The site considered here poses a mixed chemical problem: hydrophobic side chains lie among lysines, arginines and glutamates, on a surface built from both helices and strands. A binder must cover the nonpolar parts while leaving the charges and backbone groups either solvated or suitably paired. The target is a cytotoxic translational repressor from a toxin-antitoxin system of Mesorhizobium ephedrae, and the binder is a nanobody. All structures and binding effects described are computed, and none has been measured.

Target sequence: MKEIAYSKAALKALMRMPANTAALIRSKIEQYAREPETLANNVKTLAGMDGVLRLRVGDWRVVFTETGDVVAIIRVAPRGGAYE

Starting nanobody: EVQLQASGGGLVQAGGSLRLSCAASGRTFGIYVMAWFRQAPGKEREFVTAIFLSDGDTSYTDSVKGRFTISRDNAKNTVYLEMNSLKPEDTAVYYCATIRLSSVNGRLAGILSYYWGQGTQVTVSS

In silico complex, binder last:
């Protein structure tokens, strides 16, 4: 299982959303870090942003990078919020 | 495990002020964030404010900006919430919470864990 590191911005976003939504997003991030192939259809590279990926969780998007054994969570935003 | 004691609630008229405190004891090592949430009757618990203990950075929900201030005690695992210009819609049970990161392979990373304290009632009459 890869390490998961959270940015301050991602933590702030998770705190502000409904608790059950935040729990689902955290569980999907952990699933990706453990078994990324199970979420392959939910992950895309962001256009024009080399090395930056997004994970789709319902109406939410998790923007992250992946370097070595670390999944670095940069931003969590609703669809159309931060990068669409 | 960590134990959180929230206090300072009460009944106050609209426009008034209250100061809440939250003391963390027991397993306090590795606490990354201390935060306040609130829950009005029949509503879901919502975020109010947080302070990041490493650098003192803060976050506030929009409805309390300019009215509420979170701060920490220099020598203690204690945070305060100064609530000014209180409105009836601020009426809720206020919960103190902590967020801890687990350490994996010596790095500050892992699964986010929320720990909740008892609530303290704030009632704002019109």
């Amino acid at each position: 299982m890869k390490e998961i590191a959270y940015s301050k911005a991602a933590l702030k976003a998770l705190m502000r959303m409904p608790a059950n939504t935040a729990a689902l997003i955290r569980s999907k991030i952990e699933q990706y870090a453990r078994e990324p192939e199970t979420l392959a259809n939910n992950v895309k590279t962001l256009a024009g942003m080399d090395g930056v990926l997004r994970l789709r969780v319902g109406d939410w998007r998790v923007v992250f990078t992946e370097t070595g054994d670390v999944v670095a969570i940069i931003r969590v935003a609703p669809r159309g919020g931060a990068y669409e | 495990e960590v134990q959180l004691q929230a206090s300072g609630g009460g009944l106050v008229q609209a426009g008034g002020s209250l100061r809440l405190s939250c003391a963390a004891s027991g397993r306090t090592f590795g606490i990354y964030v201390m935060a306040w949430f609130r829950q009005a009757p029949g509503k879901e618990r919502e975020f109010v404010t947080a302070i990041f203990l490493s650098d003192g950075d803060t976050s506030y929900t929009d409805s309390v900006k300019g009215r509420f201030t979170i701060s920490r005690d220099n020598a203690k695992n204690t945070v305060y919430l100064e609530m000014n210009s209180l409105k009836p819609e601020d009426t809720a049970v206020y919960y103190c919470a902590t967020i801890r990161l687990s350490s994996v392979n010596g790095r500050l990373a892992g699964i986010l864990s929320y720990y909740w304290g008892q609530g303290t009632q704030v009632t704002v009459s019109s």

Numbering is sequential along each chain and follows no antibody scheme. In the starting model, the binder's F52 in CDR2 rests against the target's helical K8, L11, K12 and M15, while its neighbours D55 and D57 form salt bridges with those lysines. In CDR3, G110 makes a backbone hydrogen bond to the target's strand residue I4, and L112 lies against target Y6, L11 and R26. Each candidate carries replacements in the nanobody and is compared with the template, the best design up to that point.

R107F, in CDR3, is predicted to stabilize the complex. The arginine only grazes target V70, whereas the phenylalanine settles against target A5, Y6, S7, A72 and I74. A flat, uncharged ring probably suits this largely nonpolar strand surface better than a charged group that is costly to desolvate. This candidate becomes the template.

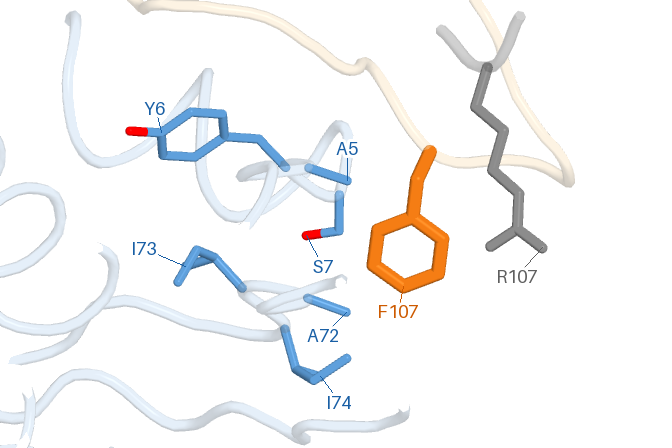
R107F beside target A5, Y6, S7 and A72 to I74, with the old binder laid onto the new pose, the old side chain gray, the new one orange and target residues blue. Throughout, dashed lines are the polar contacts of just the one model drawn; the discussion ignores those that don't recur across predictions.

V33L+F52L is expected to hurt considerably. L33, in CDR1, only brushes the target M15 that valine packed against, and L52 keeps target K8 but gives up L11, K12 and M15. Binder G110 also loses its backbone bond. Both replacements preserve hydrophobicity, so shape is the likelier problem, although their effects cannot be separated.

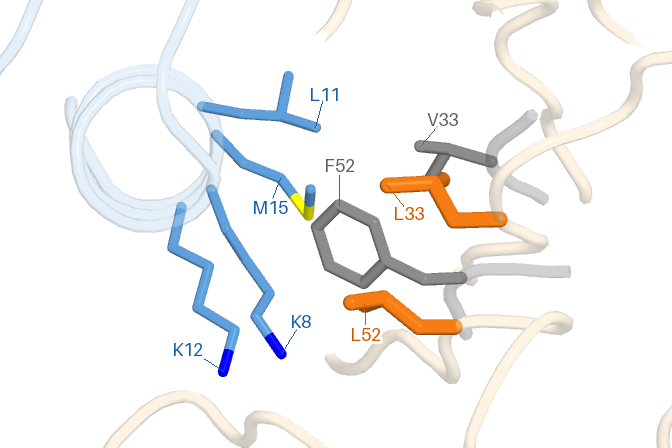
V33L and F52L with target K8, L11, K12 and M15.

For F52Y+A109G+L112H, the prediction is a strongly destabilized complex. No reliable pose emerges, so there are no new contacts to interpret. The replacements add polarity at 52 and 112, both of which covered target L11, and remove a lightly engaged methyl group at 109.

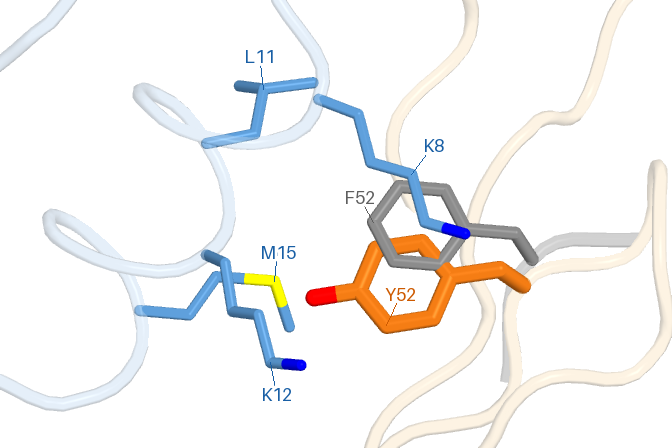
F52Y with target K8, L11, K12 and M15.

F52I+L108R is also expected to hurt greatly, again without a dependable pose. In the template, binder L108 packs against target L11 and forms a backbone hydrogen bond with target Y6. An arginine there would bring positive charge toward a lysine-bearing helix just as the ring at 52 is removed, and either change could be responsible.

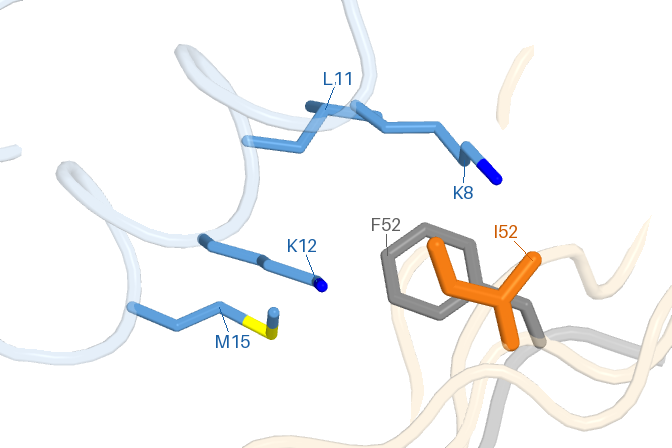
F52I with target K8, L11, K12 and M15.

L108I+L112Y is predicted to destabilize the complex severely. Y112 retains the leucine's contacts with target Y6, L11, L14 and R26. I108, however, loses both the backbone bond to target Y6 and the contact with L11, and binder F107 slips off target I74. This suggests that branching next to the backbone fits poorly at 108, though the tyrosine may contribute.

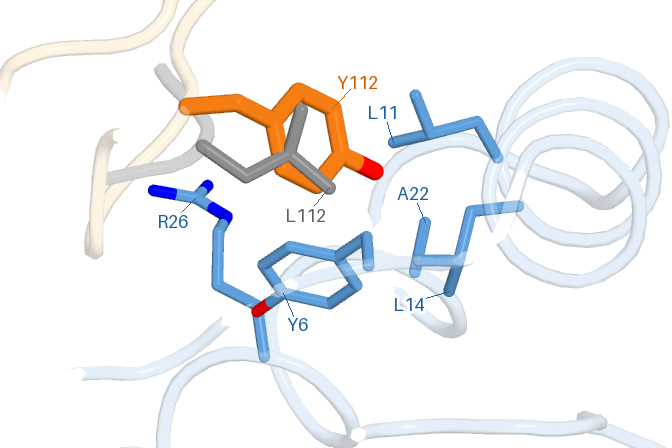
L112Y with target Y6, L11, L14, A22 and R26.

F107K+L108G+L112M is expected to hurt. K107 finds no lasting partner where the ring covered the strands, and G108 gives up target Y6 and L11. M112 still lies against target Y6, L11 and R26, but without L14 or the backbone bond to R26. The emptying of 107 and 108 is the most plausible cost.

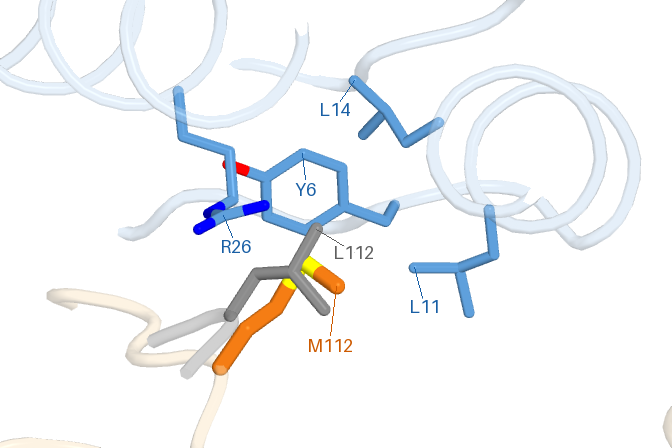
L112M with target Y6, L11, L14 and R26.

With F52Y+L108Y+G110N, a large destabilization is predicted. Y52 holds the target's K8 and K12 but leaves L11 and M15, Y108 trades target Y6 and L11 for S7, and N110 loses the glycine's backbone bond to target I4. Both the helix and the strand contacts deteriorate, so no single replacement can be blamed.

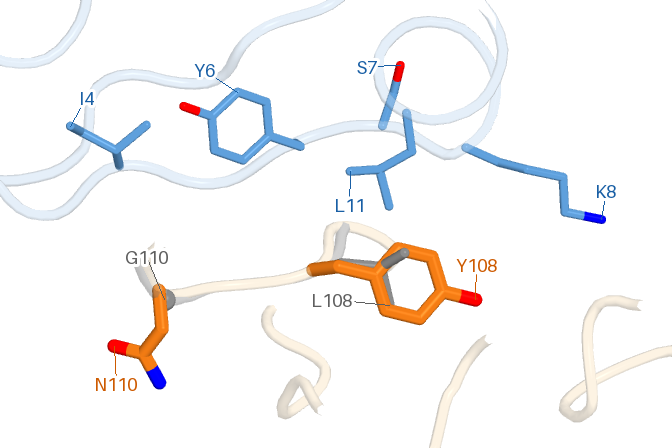
L108Y and G110N with target I4, Y6, S7, K8 and L11.

F29D+L108Y+A109V is expected to help. Here Y108 preserves the backbone bond to target Y6 and the packing against L11, and extends to K8, whose long aliphatic stem can lie along a ring. V109 packs against target E3 and A5, which alanine hardly reached. Position 29, in CDR1, has no stable target contact before or after. The fuller CDR3 packing probably explains the gain, and all three replacements enter the template.

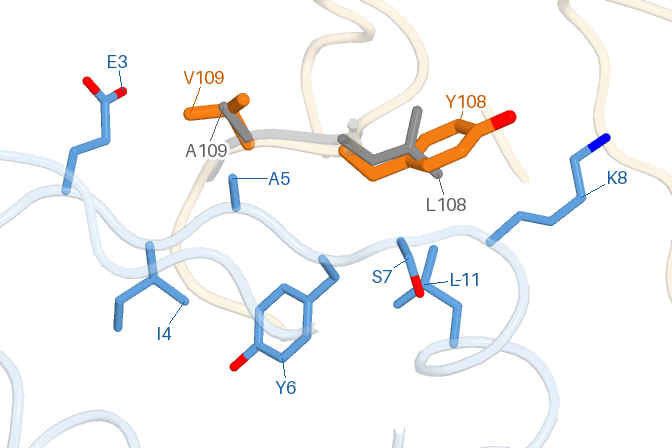
L108Y and A109V with target E3 to K8 and L11.

F52W+D57Y+S59E is predicted to destabilize the complex. In CDR2, E59 gains salt bridges to target K12 and R16, but Y57 exchanges the aspartate's bridges to K8 and K12 for packing and a hydrogen bond to K12. W52 touches those lysines without reaching target L11 or M15. The new ion pairs apparently do not repay these losses.

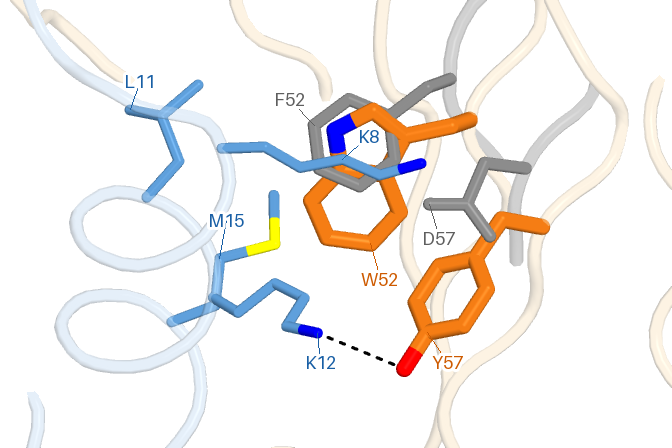
F52W and D57Y with target K8, K12, L11 and M15.

F107R+Y108G+V109A is expected to hurt badly. All three new residues merely skim the target around E3, and the backbone bonds to target Y6 and I4 disappear. The result suggests that the side chains of this segment help hold its backbone against the strand.

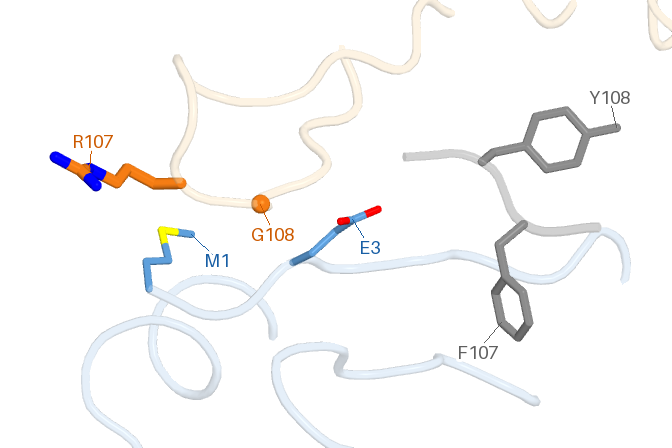
F107R and Y108G near target M1 and E3, with the old binder laid onto the new pose.

F107I alone is predicted to destabilize the complex greatly. Isoleucine makes only glancing contact with target A5 and Y6 and loses S7 and I74. Hydrophobicity is therefore not sufficient at 107, and a side chain branched at its first carbon seems unable to spread across the strands as the ring does.

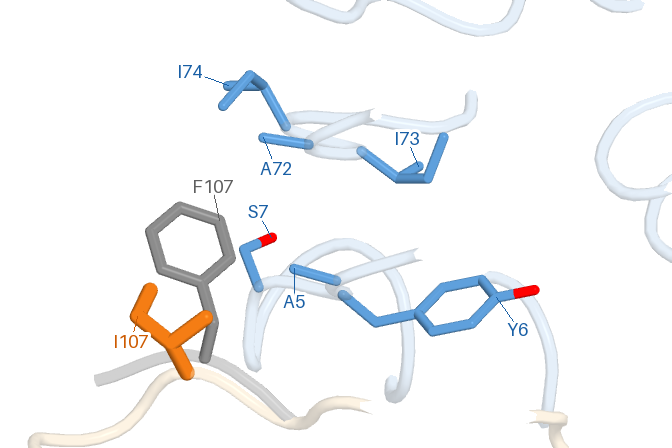
F107I with target A5, Y6, S7 and A72 to I74.

F107Y+G110K is expected to do substantial harm. Y107 leaves target A5 and I74, K110 packs against target E3 in place of the backbone bond to I4, and binder Y108 loses its backbone bond to target Y6. The hydroxyl may be unwelcome on the nonpolar patch, or the loop may need glycine's compactness at 110.

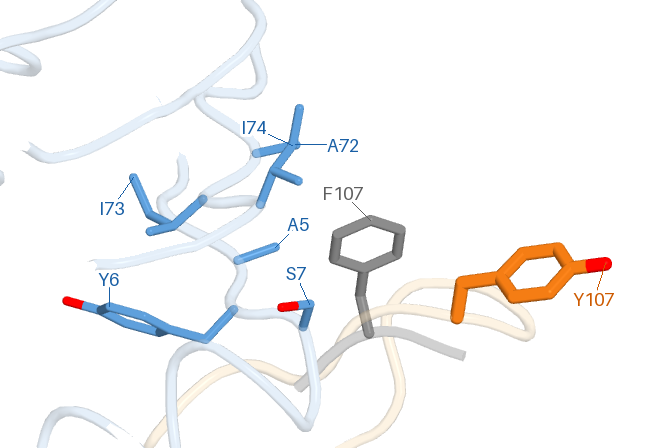
F107Y with target A5, Y6, S7 and A72 to I74.

F107L+Y108L+V109Y is predicted to leave stability about the same. L107 keeps only target A5, but L108 maintains the backbone bond to Y6 and packs against Y6 and L11, while Y109 covers E3 and A5 as valine did. Since binder G110 also loses its backbone bond, the contacts do not fully explain the tie. Leucine at 107 appears tolerable in this combination, and the template is retained.

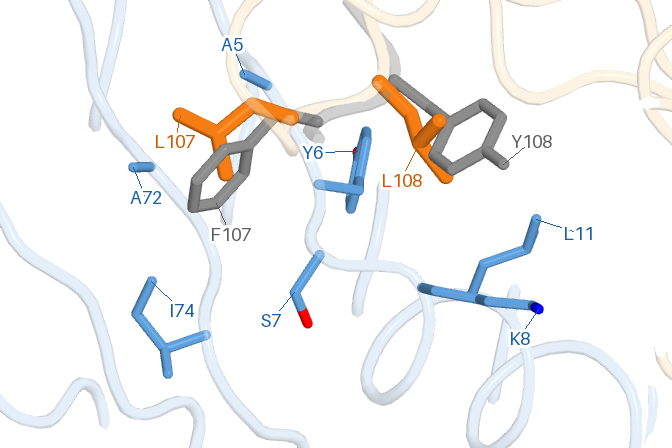
F107L and Y108L with target A5 to K8, L11, A72 and I74.

For F107V+L112Q+Y114H, the expectation is a far less stable complex. Neither V107 nor Q112 keeps a steady hold on the target, and binder Y108 loses its backbone bond to target Y6. Position 114 is only lightly engaged with either residue. Shrinking one hydrophobic anchor while making another polar probably accounts for the loss.

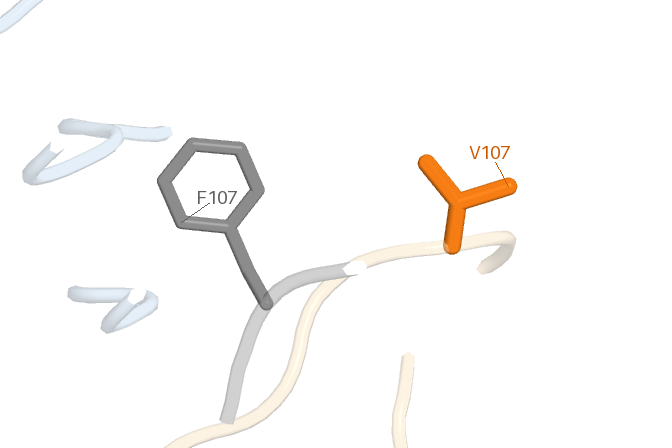
F107V, with the old binder laid onto the new pose and no target residue near enough to be drawn.

G106S+Y108W+Y114R is predicted to destabilize the complex sharply. The pose shifts: W108 lies against target Y6, L14 and R26 without the backbone bond, and binder F107 comes away from target A5 and I74. S106 and R114 engage little or nothing. The indole may be too bulky for the tyrosine's place, although losing glycine at 106 could also reshape the loop.

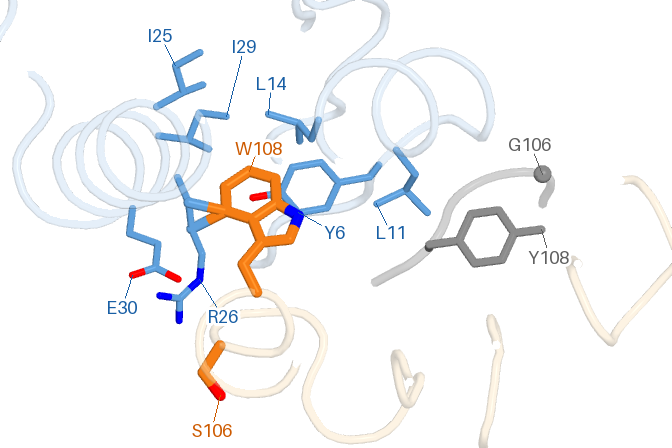
Y108W and G106S with target Y6, L11, L14, R26 and E30, the old binder laid onto the new pose.

F52Y on its own is expected to hurt severely. The tyrosine keeps target K8, L11 and K12 but loses M15, and binder L101 no longer packs against target L11. A likely reason is that the added hydroxyl does not fit a snug, nonpolar seat. This replacement may thus have contributed to the losses in the earlier combinations that contained it.

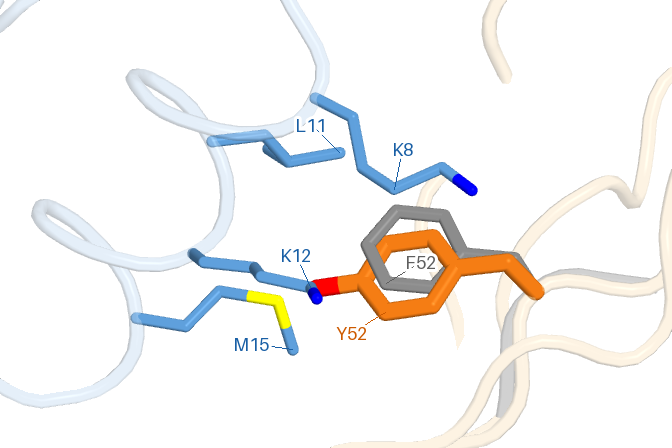
F52Y with target K8, L11, K12 and M15.

S103L+V104R is predicted to stabilize the complex. Neither original CDR3 residue has a persistent target contact, and L103 still has none, but R104 forms a salt bridge with target E3. That ion pair, added without displacing an anchor, is the probable benefit, though the leucine is not tested separately. Both replacements are carried forward.

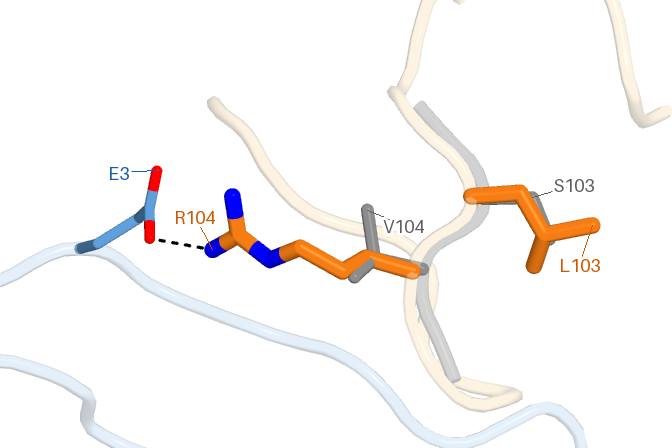
V104R and S103L with target E3.

The best design overall carries F29D+S103L+V104R+R107F+L108Y+A109V. It is predicted to form a far more stable complex than the starting nanobody, and its interface is modelled with confidence.

Final nanobody: EVQLQASGGGLVQAGGSLRLSCAASGRTDGIYVMAWFRQAPGKEREFVTAIFLSDGDTSYTDSVKGRFTISRDNAKNTVYLEMNSLKPEDTAVYYCATIRLSLRNGFYVGILSYYWGQGTQVTVSS

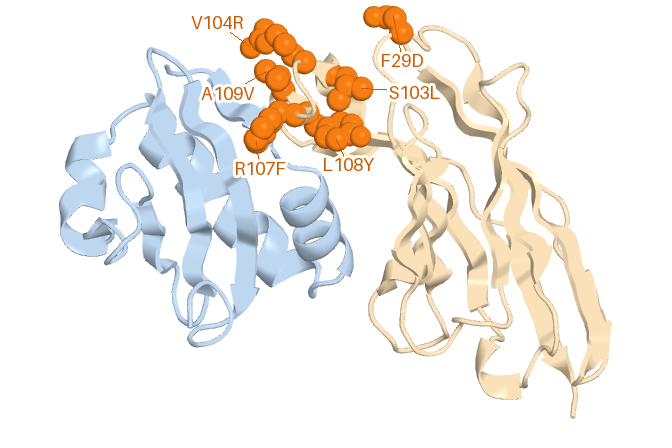
The whole final complex, with the target pale blue, the binder pale orange and the side chains that differ from the start as orange spheres.

Against the target's helix at K8, L11, K12 and M15, the predictions favor phenylalanine at binder position 52, with acidic residues at 55 and 57 to meet the lysines. Along the target's strands they favor phenylalanine at 107, tyrosine or leucine at 108, a side chain at 109 large enough to cover E3 and A5, and glycine at 110, so that the loop can form backbone bonds with target Y6 and I4. Leucine at 112 suits target Y6, L11 and R26, and arginine at 104 pairs with target E3. The changes to avoid, most clearly, are tyrosine at 52 and isoleucine at 107. On the weaker evidence of combined replacements, the predictions also disfavor other substitutes at 52, charge at 107, glycine, isoleucine, arginine or tryptophan at 108, larger residues at 110 and polar ones at 112.